The starting design is a helical minibinder of 89 residues that lays one face of its first helix against a bacterial thioredoxin. All effects on binding described here are predictions from scoring interfaces that a model built, so neither structures nor outcomes have been measured.

Target sequence: MLDNGNFDQEILEKKNVALITFTADWCRPCLLQKPVIKNLAERYANRAVIESIDVDSHEELANRYGARTLPTTVLFAQGEIIETLAGYQSEEFLISYLDMILAEVAKAAQDS

Starting binder sequence: HLSSGERRRLRRRLKRLKRKLFRARIRLKFLFIKMEFVVRAYLNNDDGDEDERRRLVEEYESLAEQAAEQKKKIERVRREIMEVMRELQ

Predicted complex (target, then binder):
């Protein structure tokens, strides 16, 4: 589970492929995104870090990644932001994007 | 033959170029994924109005233009990488 204490280690230092969605309990569109994130976490277990972060209990992280509108999904790879996606994102689109990122990371590791 | 300082400088440049290539390739594939979803939205918009269909066409054309620019960037970066690797021989 990601928090302020381990985020940098898990995402930036270990360079995990990650999909992080910033949410809040008062955010009505986040209710639609929540089951998508849950399904992705199951699908990508052991291949990517997929988590939701509550902006009200993680203000520093929310400010760092510009989560001004909610939901906001940030994709990471190689210790960097790959993309920031505002608003609801369909499960199919996120699967396509995650599969592509995982493939490119694997290709880059072979070329090292 | 290169000095140790020259070799380190070239290796740092190569690392930067490889990261640039990685980002550009991801960006290009992201654009293709978006273009596919735009096409599907257009084809499935039987109940949509003319303005929405026009918007989707404009979005596709903008994405295609961006993809063409990314392809050019990828080729340039690949060429720079080959040059640096040749100098490191």
């Amino acid at each position: 589970m990601l928090d302020n204490g381990n985020f940098d280690q898990e995402i930036l230092e270990k360079k995990n492929v990650a999909l992080i969605t910033f949410t809040a309990d008062w955010c009505r569109p986040c209710l639609l995104q929540k089951p998508v994130i849950k399904n992705l976490a199951e699908r990508y277990a052991n291949r990517a870090v997929i988590e939701s972060i509550d902006v009200d209990s993680h203000e520093e992280l929310a400010n760092r990644y510009g989560a001004r509108t909610l939901p906001t999904t940030v994709l990471f790879a190689q210790g960097e932001i790959i993309e920031t996606l505002a608003g609801y994102q369909s499960e199919e689109f996120l699967i396509s994007y995650l599969d592509m990122i995982l493939a490119e990371v694997a290709k880059a590791a072979q070329d090292s | 033959h290169l000095s140790s300082g020259e070799r380190r400088r070239l290796r740092r440049r190569l690392k930067r170029l490889k990261r640039k290539l990685f980002r550009a390739r991801i960006r290009l594939k992201f654009l293709f994924i978006k273009m596919e979803f735009v096409v599907r939205a257009y084809l499935n918009n039987d109940d949509g109005d003319e303005d929405e269909r026009r918007r989707l066409v404009e979005e596709y054309e903008s994405l295609a233009e961006q993809a063409a620019e990314q392809k050019k960037k990828i080729e340039r970066v690949r060429r720079e990488i080959m040059e640096v690797m040749r100098e490191l021989q």

The binder's Phe22, Ile26, Phe30, Ile33 and Phe37 form a nonpolar stripe. It lies along the target helix that carries Phe93, Tyr97, Met100 and Glu104, and reaches the neighbouring strand around Ile82. Positive binder residues flank the stripe, with Arg19 and Arg23 pairing with the target's Glu80, Arg25 and Lys29 with Glu104, and Arg40 with Glu92. This design is the first baseline. Each step makes a substitution in the binder and is compared with the baseline, the best design up to that point.

Step 1 is p.Phe37His, and the design ranks far worse. The binder's Phe37 packs against Glu92 and Phe93 near the start of the target helix, while histidine retains only the contact with Phe93. Histidine is also a flat ring, but it is smaller and much more polar, so it probably makes a poor cover for this patch. Phe37 stays.

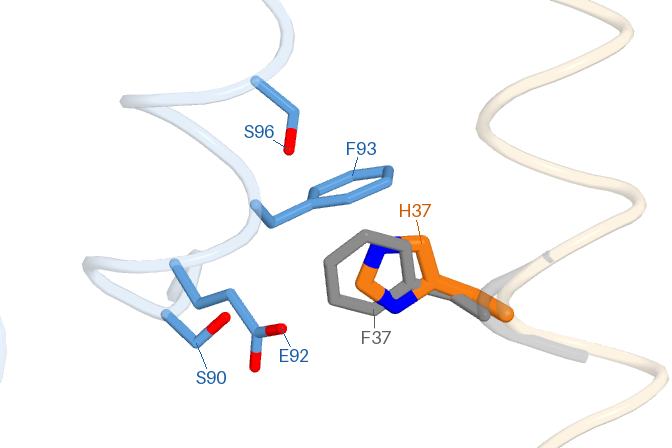
Close-up of p.Phe37His near the target's Glu92 and Phe93, with the old side chain in gray, the new one in orange and target residues in blue. The close-ups each come from a single predicted structure, whose polar contacts are dashed; only those that persist from model to model count as bonds in the text.

Step 2, p.Lys29Pro, gives a binder that is less likely to bind, by the model. Lys29 lies against the target's Met100 and Glu104 and forms a salt bridge with the latter. Proline keeps only the packing on Met100. The lost contacts need not be the cause, however: proline has no backbone NH to donate a hydrogen bond, and it may strain the helix that carries the whole interface. The baseline is unchanged.

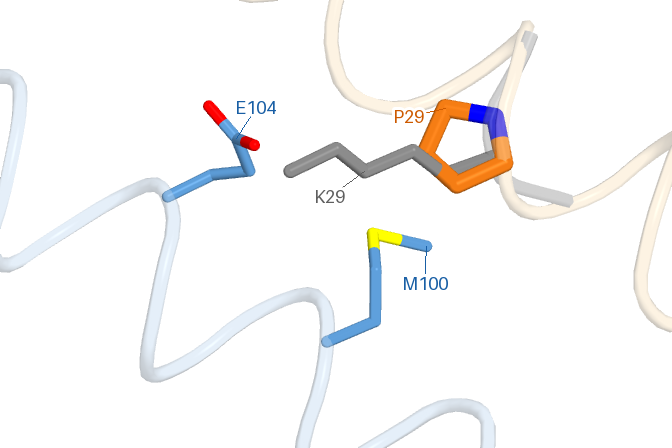
The substitution p.Lys29Pro beside the target's Met100 and Glu104.

In step 3, p.Ile33Asn, predicted affinity is far lower. The binder's Ile33 sits among Phe93, Ser96 and Met100 of the target, and with asparagine the model cannot place the binder with confidence. There are thus no reliable new contacts to inspect. A reasonable inference is that an amide gives up its hydrogen bonds to water here and finds little to replace them. Isoleucine is kept.

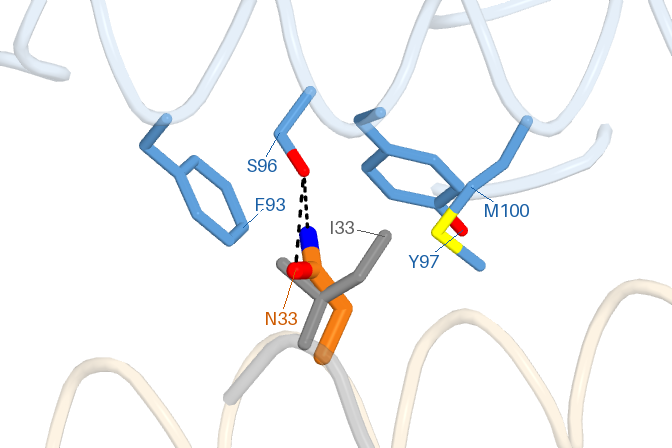
Position 33 in p.Ile33Asn, with the target's Phe93, Ser96, Tyr97 and Met100.

Step 4 makes p.Phe22Met, which is far inferior by the score. The ring of Phe22 rests on the target's Gln78, Glu104, Val105 and Ala108. Methionine reaches all of these except Ala108, and further along the binder, Lys29 stops packing on Glu104 and Ile33 on Met100. Since methionine is also hydrophobic, the loss suggests that shape matters, with a broad, rigid ring seating the helix better than a flexible chain. The substitution is dropped.

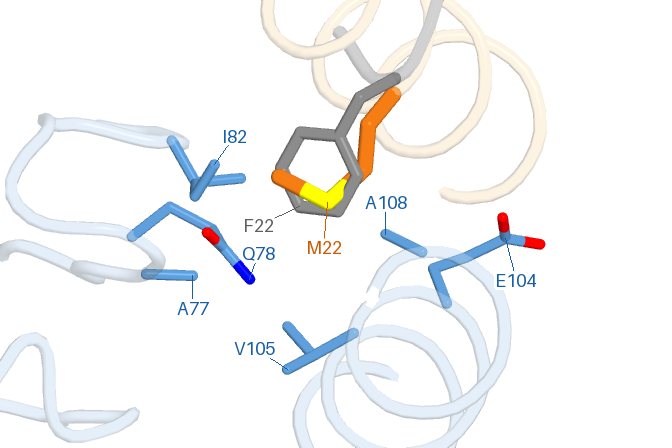
The substitution p.Phe22Met among the target's Gln78, Glu104, Val105 and Ala108.

With step 5, p.Phe22Asn, the design ranks worse. Asparagine trades the ring's packing for a hydrogen bond to the target's Gln78, and the binder's Ile26 loses its contact with Ile82. The new bond apparently cannot make up for the surface left uncovered. It may soften the loss, although the contacts do not clearly explain why asparagine costs less than methionine. Phe22 remains.

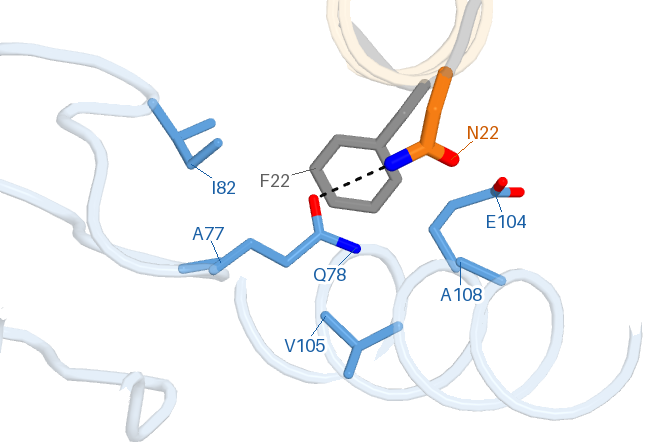
A view of p.Phe22Asn with the target's Gln78, Ile82, Glu104 and Val105.

Step 6 is p.Arg40Lys, and predicted affinity is about the same. At the end of the binding face, lysine forms a salt bridge with the target's Glu92 just as arginine does. Both offer a positive charge on a long, flexible chain, which seems to be enough for this pairing. With nothing gained, the baseline keeps arginine.

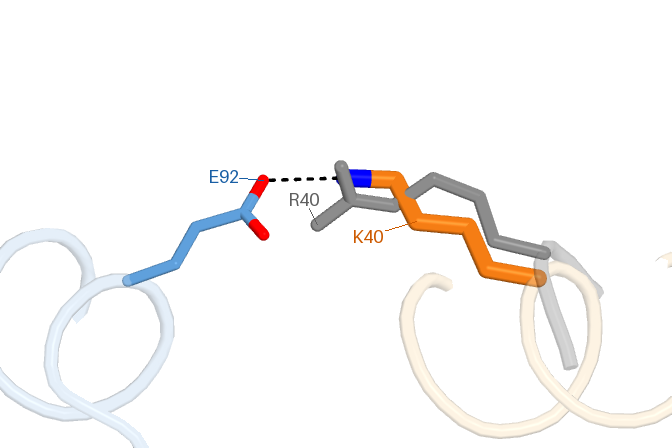
The substitution p.Arg40Lys opposite the target's Glu92.

After step 7, p.Phe22Ile, the model finds the design much less likely to bind. In place of the ring's packing between the target's Gln78 and its helix, there is no dependable binding arrangement at all. Isoleucine is short and branches close to the backbone, so it plausibly cannot span the same surface. A flexible, a polar and a branched replacement have each fallen short, which points to a preference for the aromatic ring, and it stays.

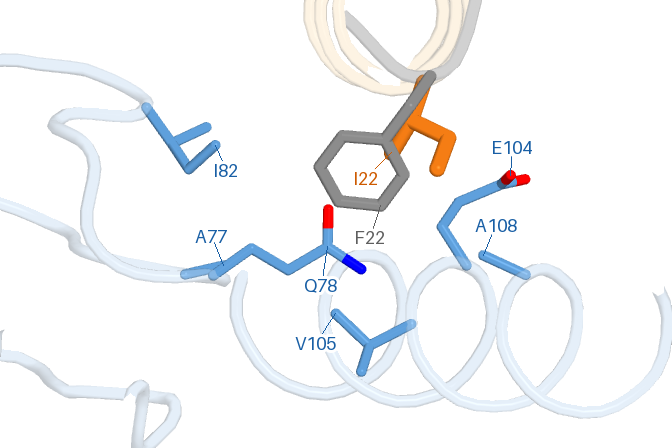
Position 22 in p.Phe22Ile, with the target's Ala77, Gln78, Val105 and Ala108.

Step 8 introduces p.Phe30Met, and the result is superior by the score. The binder's Phe30 packs on Glu83, Leu85, Phe93 and Tyr97, where the target's strand meets its helix. Methionine keeps Glu83 and Tyr97 but exchanges Leu85 and Phe93 for Ile82 and Met100. Nearby, the binder's Ile33 gains packing on Tyr97, and Lys34 gains a salt bridge with Glu83. A slimmer, flexible chain probably fits this groove better and lets its neighbours settle. The same exchange is costly at position 22, a reminder that a side chain must be judged against its own site. Met30 enters the baseline.

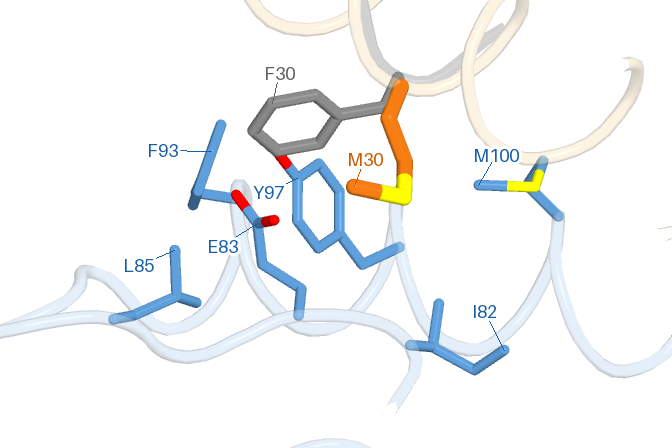
The substitution p.Phe30Met among the target's Ile82, Glu83, Leu85, Phe93, Tyr97 and Met100.

For step 9, p.Lys18Leu, predicted affinity is lower. Lys18 sits at the edge of the binding face and only grazes the target's Asp111, while leucine makes no lasting contact with the target. So faint a contact explains little. Lysine may contribute a loose attraction to the acidic residue, whereas leucine leaves a nonpolar group without a partner. Lys18 is retained.

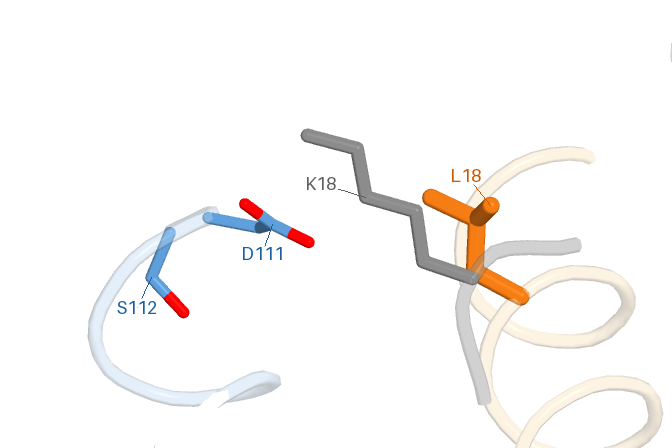
A view of p.Lys18Leu near the target's Asp111 and Ser112.

Step 10 is p.Lys29Gly, which ranks better. In this baseline, Lys29 packs on the target's Met100 and Glu104 and pairs with the charge of Glu104, but it also lies close to the positive Lys107. Glycine merely brushes Met100. The binder's Arg25 now packs on Glu104, while Phe22 loses its contact with Ala108. Removing the lysine may ease repulsion and make room for Arg25, enough to outweigh glycine's usual cost to helix stability. Proline also removes the charge yet ranks worse in step 2, which suggests that its problem is backbone strain rather than the missing salt bridge. Gly29 is carried forward with Met30.

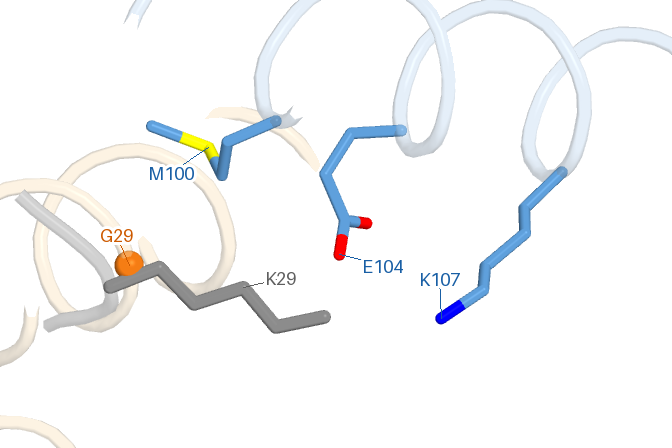
The substitution p.Lys29Gly facing the target's Met100, Glu104 and Lys107.

Step 11, p.Lys34Glu, is inferior by the score. The binder's Lys34 forms a salt bridge with Glu83 on the target strand, and glutamate puts a negative charge beside that same carboxylate. It does pack on Phe93 and form a hydrogen bond with Tyr97, but turning attraction into repulsion appears to cost more than these contacts return. The baseline keeps lysine.

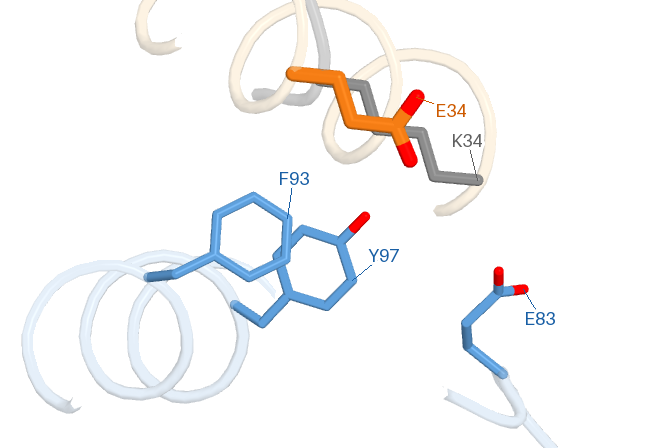
Position 34 in p.Lys34Glu, with the target's Glu83, Phe93 and Tyr97.

In step 12, p.Arg23Gln, the design ranks far worse. Arg23 forms a salt bridge with the target's Glu80. Glutamine holds no consistent contact, and the binder shifts on the target. One reading is that this position helps hold the helix against the strand, and that glutamine offers no grip of any kind in place of the one it removes. It is not adopted.

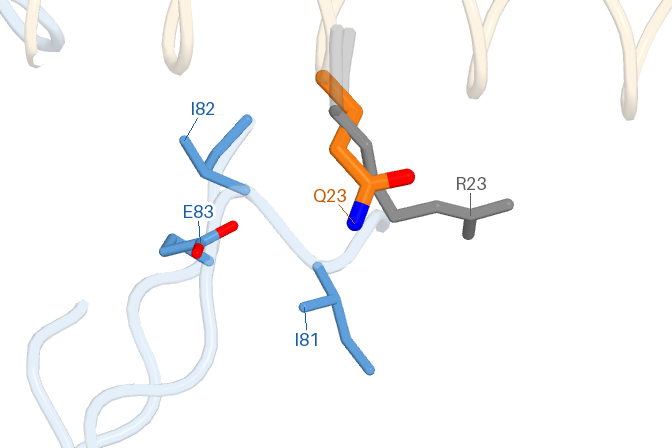
The substitution p.Arg23Gln near the target's Ile81, Ile82 and Glu83, with the old binder laid onto the new pose.

Step 13 makes p.Arg40Lys on the baseline containing Gly29 and Met30, and the design is about as likely to bind, by the model. The salt bridge to the target's Glu92 is present with either residue. As in step 6, the two positive side chains look interchangeable, and arginine stays.

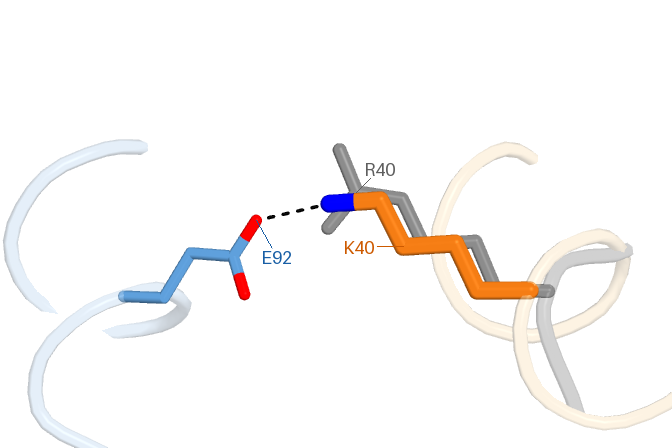
A view of p.Arg40Lys with the target's Glu92.

With step 14, p.Arg23Leu, the ranking is essentially unchanged. Leucine gives up the salt bridge with the target's Glu80 and packs against that residue instead. Glutamate has nonpolar carbons beneath its charged tip, so it can support either kind of contact. Taken with the glutamine result, this suggests that position 23 needs a steady contact but not necessarily a charge. The baseline does not change.

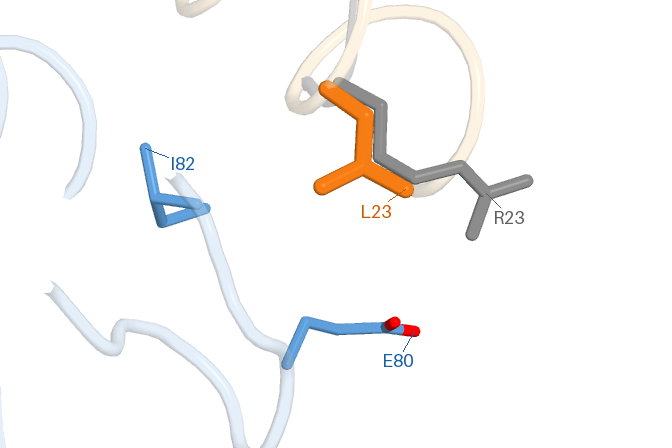
The substitution p.Arg23Leu beside the target's Glu80 and Ile82.

Step 15 is p.Arg19Gln, and predicted affinity holds about level. Although Arg19 pairs with the target's Glu80 in the starting design, it makes only a glancing contact in this baseline, and glutamine makes no persistent one. There is probably little to lose while Arg23 supplies the salt bridge. Arg19 is left in place.

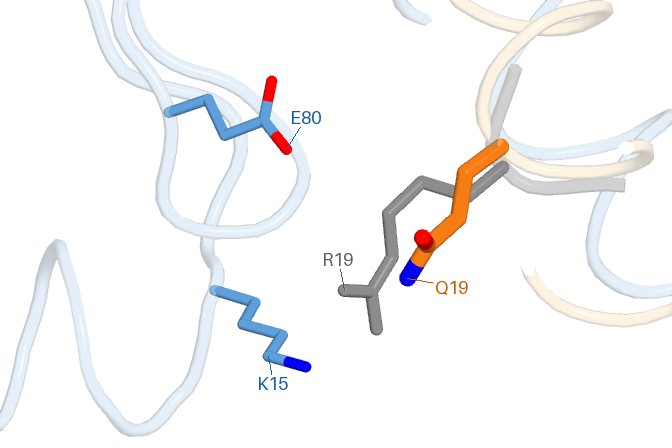
Position 19 in p.Arg19Gln, with the target's Lys15 and Glu80.

Step 16, p.Arg23Phe, makes the design more likely to bind, by the model. The ring replaces the salt bridge to the target's Glu80 with packing on both Gln78 and Glu80. The binder's Arg19 also gains a hydrogen bond to the backbone of Gln78, and Phe22 gains packing on Ala77. The variants here fit a common explanation, in which glutamine finds no hold, leucine packs well enough to match arginine, and the broader ring covers more surface and settles its neighbours. Phe23 joins the baseline.

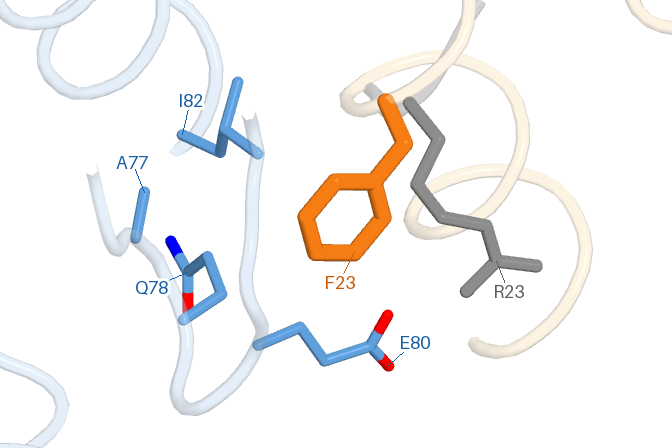
The substitution p.Arg23Phe near the target's Ala77, Gln78, Glu80 and Ile82.

The best design overall is p.Arg23Phe/p.Lys29Gly/p.Phe30Met. It ranks far better than the starting design, and the model is confident in its interface. In this complex the binder's Arg19 pairs with Glu80, although it also lies near the target's positive Lys15, and Phe22 again reaches Ala108.

Final binder sequence: HLSSGERRRLRRRLKRLKRKLFFARIRLGMLFIKMEFVVRAYLNNDDGDEDERRRLVEEYESLAEQAAEQKKKIERVRREIMEVMRELQ

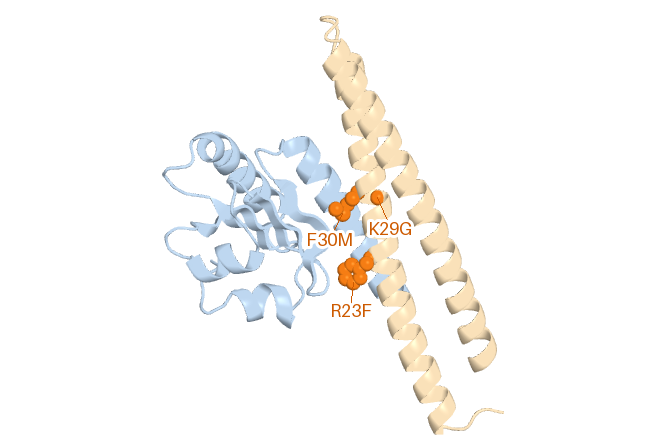
The whole final complex, with the target in pale blue, the binder in pale orange and the side chains that differ from the start as orange spheres.

Against this target, the predictions favor a helix with a nonpolar face shaped to each site. They favor phenylalanine at binder position 22, over the target's Gln78, Val105 and Ala108, and at 37, over Glu92 and Phe93. Position 23 does best with a ring on Gln78 and Glu80. In the middle, the preference is for flexible methionine at 30, between Ile82 and Tyr97, and hydrophobic isoleucine at 33, against Phe93 and Met100. The binder's Ile26 also packs in this core, though no substitution tests it. At 29, near the target's Lys107, glycine is favored over lysine.

Around that face, the predictions favor lysine at binder position 34 for the target's Glu83 and at 18 near Asp111, and accept either arginine or lysine at 40 for Glu92. They disfavor proline within the binding helix, polar replacements at 22, 33 and 37, methionine or isoleucine at 22, a negative charge facing Glu83, and a residue at 23 that loses hold of the target.